Engineering a nanobody against a Brassica LSM domain protein

The target is an LSM domain-containing protein from Brassica, and the sequence used may represent a single domain.

Target sequence: MSTGEKFELGVALKGKRMCVTTNKGSSYQGILEQITDCACHGASLLLRDGTMQYFLAFSDIKEMKEEVELEETLLDVDTEIDQ

Starting nanobody: QVQLQESGGGLVQAGGSLRLSCTVSGRVLSDDVLGWFRQAAGKGREFVAAMTWSGGLIYHTDSVKGRFTISKDSAKNTMYLQMNSLKPEDTAVYYCAHAEDSVIAFGAESYDNWGQGTQVTVSS

Predicted complex (target, then binder):
Amino acid sequence: MSTGEKFELGVALKGKRMCVTTNKGSSYQGILEQITDCACHGASLLLRDGTMQYFLAFSDIKEMKEEVELEETLLDVDTEIDQ
Amino acid sequence: QVQLQESGGGLVQAGGSLRLSCTVSGRVLSDDVLGWFRQAAGKGREFVAAMTWSGGLIYHTDSVKGRFTISKDSAKNTMYLQMNSLKPEDTAVYYCAHAEDSVIAFGAESYDNWGQGTQVTVSS
Repeated sequence: MSTGEKFELGVALKGKRMCVTTNKGSSYQGILEQITDCACHGASLLLRDGTMQYFLAFSDIKEMKEEVELEETLLDVDTEIDQ
Repeated sequence: QVQLQESGGGLVQAGGSLRLSCTVSGRVLSDDVLGWFRQAAGKGREFVAAMTWSGGLIYHTDSVKGRFTISKDSAKNTMYLQMNSLKPEDTAVYYCAHAEDSVIAFGAESYDNWGQGTQVTVSS
């Protein structure tokens, strides 16, 4: 993903739950709290997953996307879980 | 395998400055994270600042932004914490820490190797 694509997606997803895959292949999930762009370190993002916080450079991000559960699975479970 | 040793702690008056050093031995890759934590008496270890060894990512916790600066000297295999405008609440044992991950985590449990700590005491 280009830096511009990451910025556009980050603006769209601020406050929402994300999944980020690093260039090393590691995955991180959490709420996107902040996107920063500073001349000193370039563009970065801050994720929160409960009490855990992670700070990642855009240059280390291979892929980023909204974390979304499958709707068909939720519909099946909702019918039975309301009991 | 990675070994860390802090130095530079001491007693200083409020408003003063100190520079902590963390000498690193063993194999540290450019994406590895080195950071500073502190532990006040009776408290857990609190994240202060961290950087990737390459210098490509740097983060300081909000309570120290503008006062503390993390840096490194690759030729000396040493990480530094320049602490300016010190306050009594900065009093703690300061630890350097290392993780083999390129993501800066704020939790102490994410770091694999630790130094022995150096005491910083800020008098009012």

The site centers on a target strand running from M52 to A57, flanked by K24, Y28, H41, L46 and D60. The nanobody's CDR3 pairs with this strand through backbone hydrogen bonds, while CDR2 rests alongside. Numbering is sequential along each chain, without an antibody scheme. All structures and effects described here are computed, not measured. Each variant carries replacements in the nanobody and is compared with the template, the best design so far.

With I58V+Y59H in CDR2, predicted affinity decreases. In the template, I58 lies against target H41 and Y59 against target F55. Both new side chains are smaller and may cover these rings less well, but the variant has no reliable modelled position to confirm this.

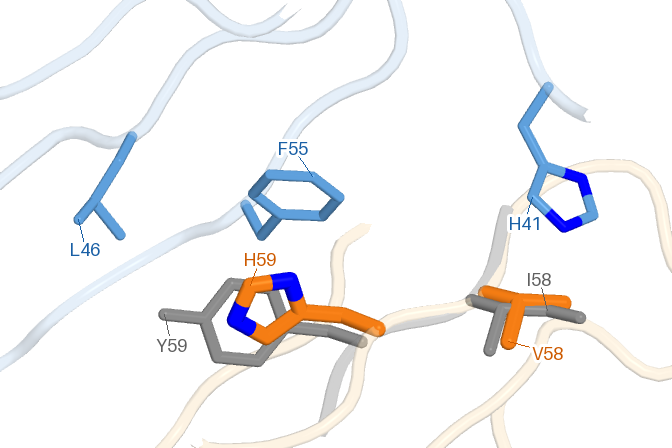
I58V+Y59H near target H41, L46 and F55, with old side chains in gray, new ones in orange and target residues in blue. Each close-up shows one of several predicted models, with close polar atoms joined by dashes; only those that persist from model to model count as bonds in the text.

G55H+V103Y+F106I scores far below the template. Binder G55 only grazes target H41, whereas in CDR3, V103 nestles among target Y28, Y54 and L56, and F106 covers target L46 and Q53. No dependable binding mode emerges. Tyrosine may be too large for the valine's niche, although any of the replacements could contribute.

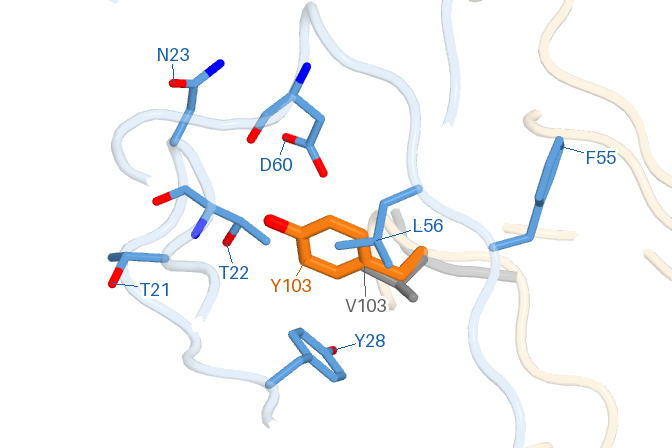
V103Y laid onto the template's pose, near target T22, Y28, L56 and D60.

G56S+I104W+F106D is predicted to diminish binding sharply, and its placement is uncertain. Binder G56 sits at the edge of target H41, while the backbones of I104 and F106 bond to target F55 and Q53. Bulky tryptophan could disturb this pairing, and aspartate would bring a charge beside the nonpolar target L46.

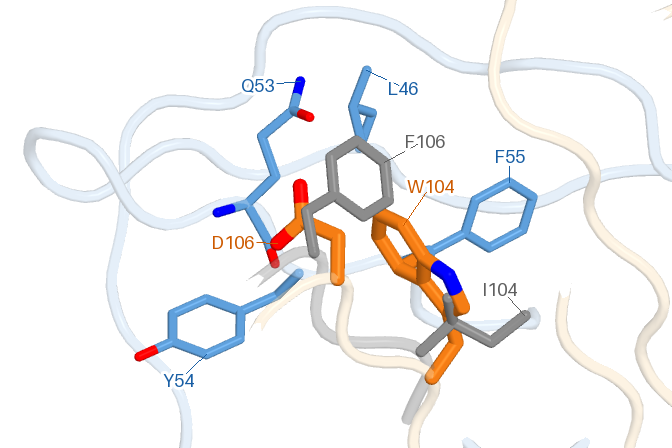
I104W+F106D beside target L46, Q53, Y54 and F55.

I58P+F106M leaves predicted affinity about the same. Proline only brushes target C40 and H41, where isoleucine packed against the histidine. Methionine keeps the backbone bond to target Q53 and contacts F55 in place of L46. A loss at one position may offset a gain at the other, and the template stays as it is.

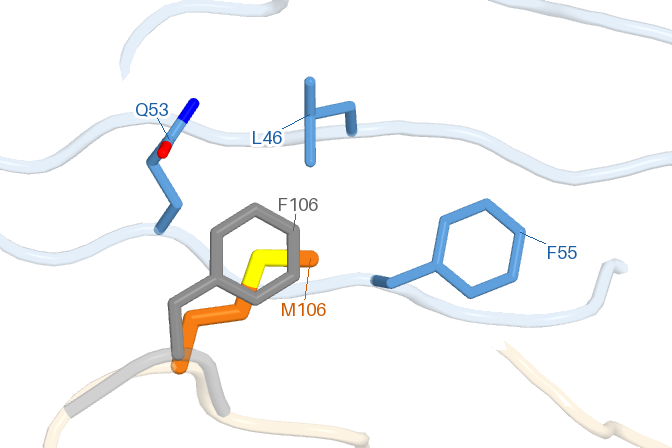
F106M among target L46, Q53 and F55.

V103F alone causes a large decrease in predicted affinity. Valine fits among target Y28, Y54 and L56, but with phenylalanine the nanobody cannot be placed with confidence. Since both residues are hydrophobic, size or shape is the likely problem.

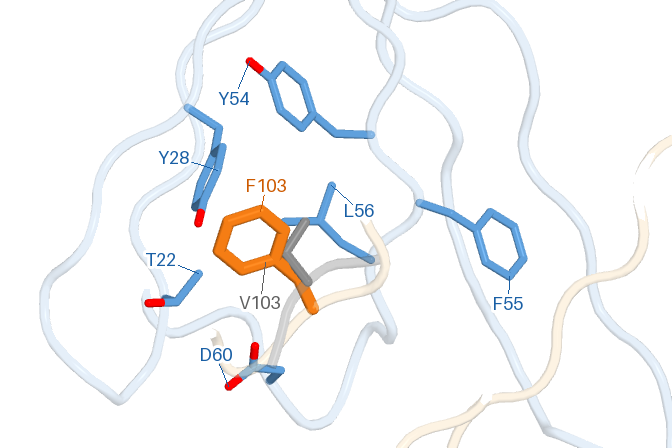
V103F laid onto the template's pose, near target Y28, Y54 and L56.

D31I+V103I also scores far below the template, without a trustworthy pose. Isoleucine at 31, in CDR1, cannot reproduce the salt bridge to target K24, and at 103 it adds a carbon to an apparently tight niche. The two effects cannot be separated.

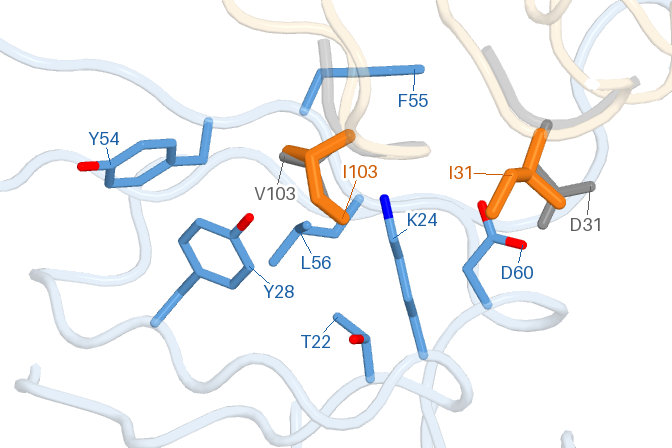
D31I+V103I near target K24, Y28, Y54 and L56.

A99R is predicted to boost binding greatly. Alanine at this CDR3 position has no stable contact with the target, whereas arginine hydrogen bonds to target Y28. Its length and polar tip plausibly let it reach a partner that alanine cannot. A99R is carried forward in the new template.

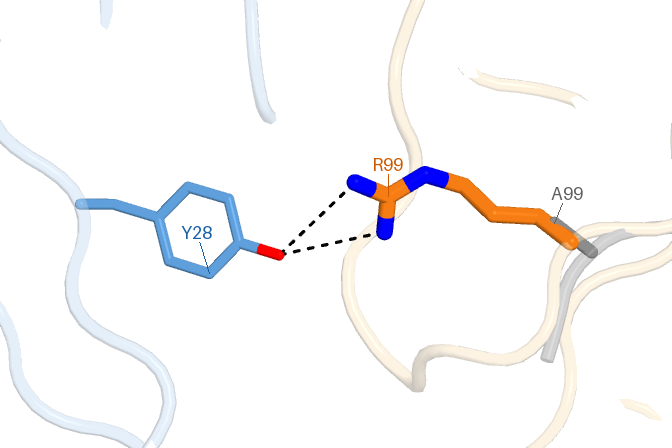
A99R beside target Y28.

For Y59R+D101M, predicted affinity decreases steeply. R59 stays against target F55 and adds a hydrogen bond to target Q34. However, M101 loses the aspartate's hydrogen bond to target Y28, and the bond from binder R99 to that tyrosine disappears too. This suggests that R99 and D101 work together, though Y59R may share responsibility.

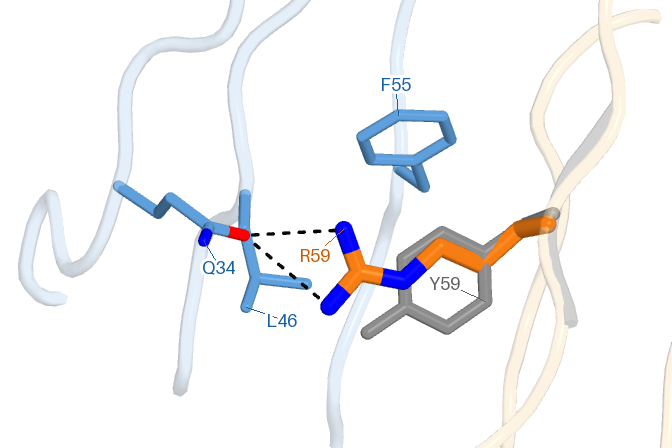
Y59R near target Q34, L46 and F55.

I58N+I104K+F106Y falls far below the template in predicted binding. The original side chains contact target H41, F55 and the L46 patch, respectively, and each replacement is more polar. Burying polar groups without partners is costly, which may explain why no convincing complex is found.

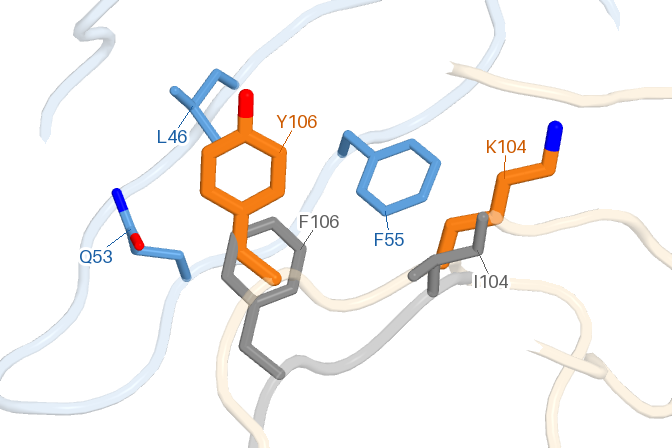
I104K+F106Y near target L46, Q53 and F55.

On its own, I58P is predicted to diminish binding strongly. Packing on target H41 dwindles to a light touch on C40 and H41, and neighboring binder L57 loses target F55 and L56. A new salt bridge from binder D32 to target K24 does not compensate. Proline restricts the backbone and may shift CDR2 in this template.

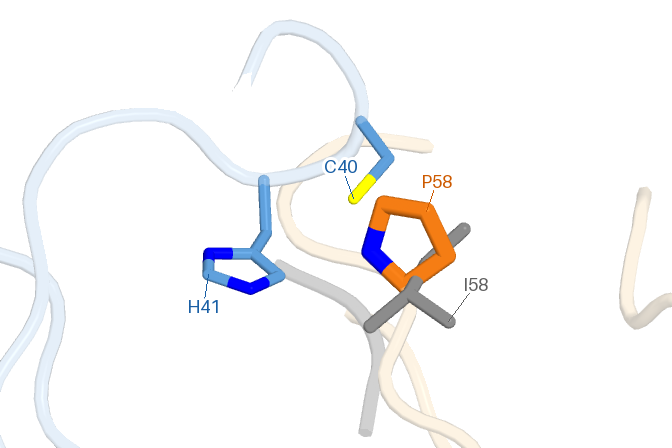
I58P beside target C40 and H41.

I58L+D101L brings a large drop in predicted affinity and leaves the pose unresolved. Leucine changes the branching of the side chain facing target H41, and at 101 it cannot hydrogen bond to target Y28. As with D101M, losing the polar group is a plausible cause, though again it is not isolated.

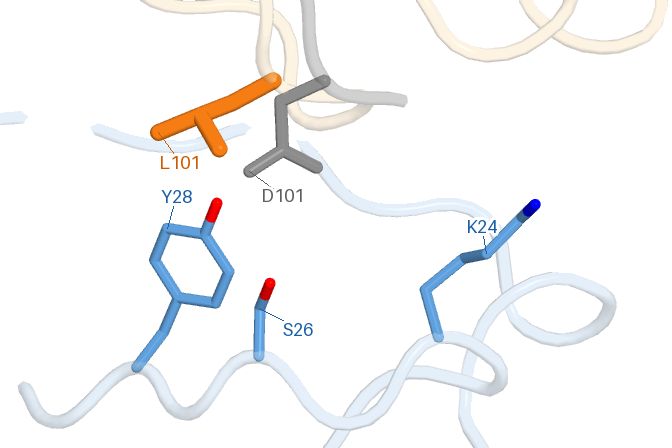
D101L near target K24, S26 and Y28.

D31W+V103F+A105S scores far below the template, with no credible placement. Tryptophan adds bulk where D31 meets target K24, and serine adds polarity where A105 meets target Y54. V103F was already damaging alone in the starting design, so this result says little about its companions.

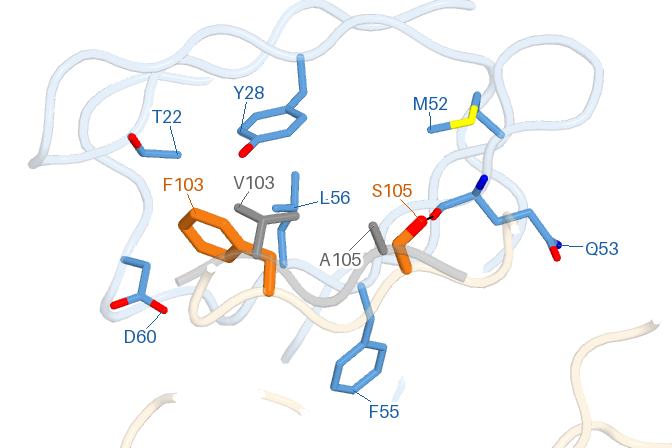
V103F+A105S near target Y28, M52, Q53 and L56.

Predicted affinity decreases with Y59M. Methionine still contacts target F55, and new contacts appear elsewhere, from binder D32 to target K24, D101 to target Y28 and F106 to target Y54. These gains do not explain the decline. A flat aromatic ring may simply suit target F55 better than a flexible chain does.

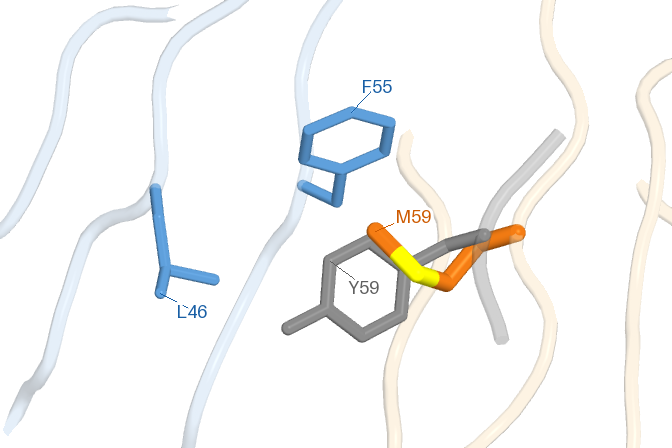
Y59M beside target L46 and F55.

I58P+F106L is predicted to diminish binding substantially. Proline again sits loosely by target C40 and H41. Leucine keeps its backbone bond and packing with target Q53 but misses L46 and F55, perhaps for lack of reach. Binder L57 trades target L56 for H41, and S102 loses its hydrogen bond to target D60. Because I58P alone is also costly, the share due to leucine is unclear.

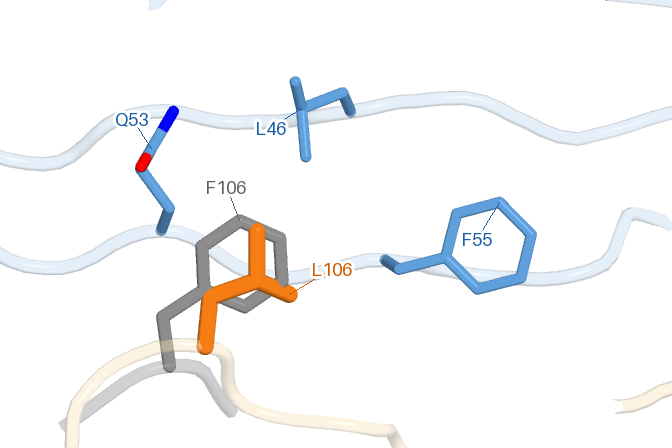
F106L near target L46, Q53 and F55.

With V33I+S110G, predicted affinity increases. Neither residue at 33, in CDR1, makes lasting target contact, and position 110, in CDR3, only skims target M52 before and after. Elsewhere, binder D101 gains packing on target Y28 and A105 on target M52, while L57 loses target L56 and A57. The benefit may be indirect, through a small adjustment of the loops. Both replacements join the template.

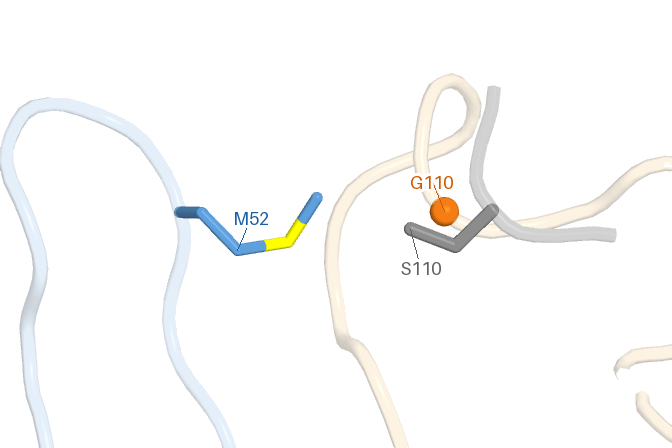
S110G beside target M52.

L29F+R99S scores below this template. Position 29, in CDR1, has no persistent target contact with either residue. Serine at 99 gives up the hydrogen bond to target Y28, and binder D101 loses one to target S26. New contacts from binder L57 to target A57 and from the E100 backbone to target K24 fall short. The result fits the earlier benefit of arginine, although L29F may contribute.

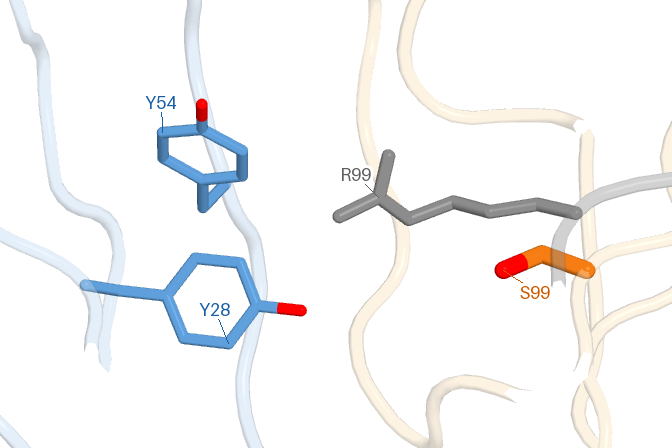
R99S near target Y28 and Y54.

L57I+Y59F+I104Y lowers predicted affinity. All three positions stay against target F55, I57 and F59 also reach target H41, and Y104 preserves the backbone bond. Yet binder S102 loses its hydrogen bond to target D60, and A105 loses target M52. The larger residue at 104 may nudge these CDR3 neighbors, but the CDR2 replacements could also matter.

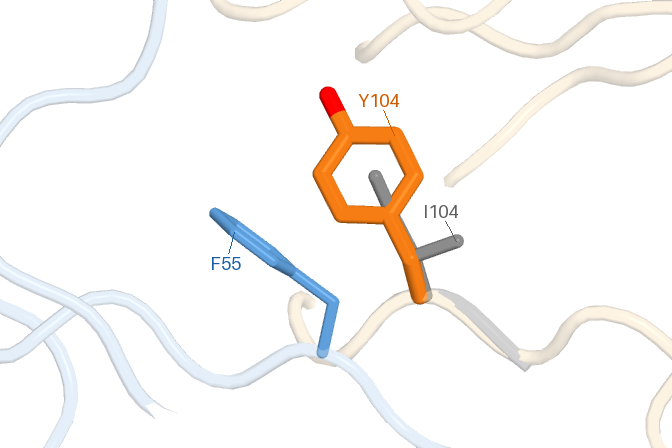
I104Y beside target F55.

D31Y+I58P+F106M is predicted to boost binding. Tyrosine packs against target K24, as aspartate does in the template, while binder D101 gains a salt bridge to that lysine. Proline now sits against target C40 and H41, where isoleucine had only slight contact with H41, and binder L57 regains target L56 and A57. Methionine preserves the contacts with target L46, Q53 and F55, including the backbone bond. No single replacement can be credited, but proline's effect appears to depend on its surroundings. All three are kept.

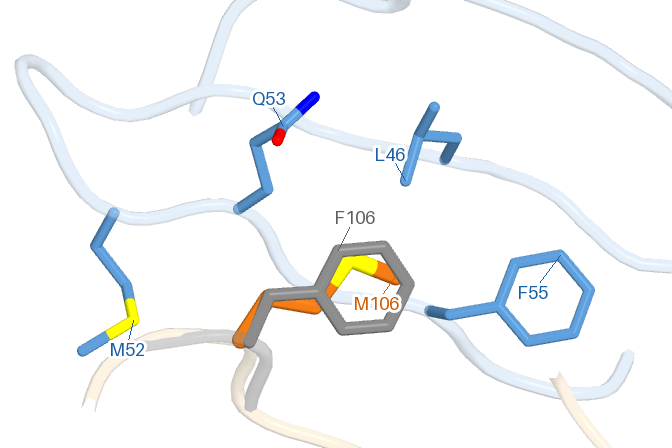
F106M among target L46, M52, Q53 and F55.

This variant is the best overall. It carries D31Y+V33I+I58P+A99R+F106M+S110G, has a confidently modelled interface and scores far above the starting nanobody in predicted binding.

Final nanobody: QVQLQESGGGLVQAGGSLRLSCTVSGRVLSYDILGWFRQAAGKGREFVAAMTWSGGLPYHTDSVKGRFTISKDSAKNTMYLQMNSLKPEDTAVYYCAHREDSVIAMGAEGYDNWGQGTQVTVSS

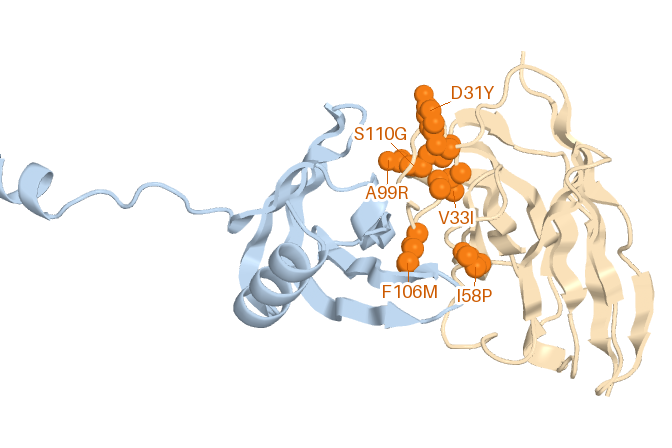
The final complex, with the target in pale blue, the nanobody in pale orange and side chains that differ from the start as orange spheres.

Against this target, the predictions favor a CDR3 whose backbone pairs with target F55 and Q53 through binder positions 104 and 106. They favor compact valine at 103 among target Y28, Y54 and L56, isoleucine at 104, and alanine at 105 against target M52 and Y54. Position 106 suits a nonpolar side chain with enough reach for target L46 and F55, such as methionine or phenylalanine.

Beside this core, the predictions favor polar partners: arginine at 99 for target Y28, aspartate at 101 for target K24, S26 and Y28, and serine at 102 for target D60. Binder L57 and Y59 cover target F55, and Y31 rests on target K24. Proline at 58 appears in an improved design only alongside D31Y and F106M, in a template carrying V33I and S110G.

The clearest replacements to avoid are phenylalanine at 103, methionine at 59 and proline at 58 on its own. Evidence from combined replacements also argues, less firmly, against other enlargements at 103, nonpolar residues at 101, and bulky or charged residues at 104.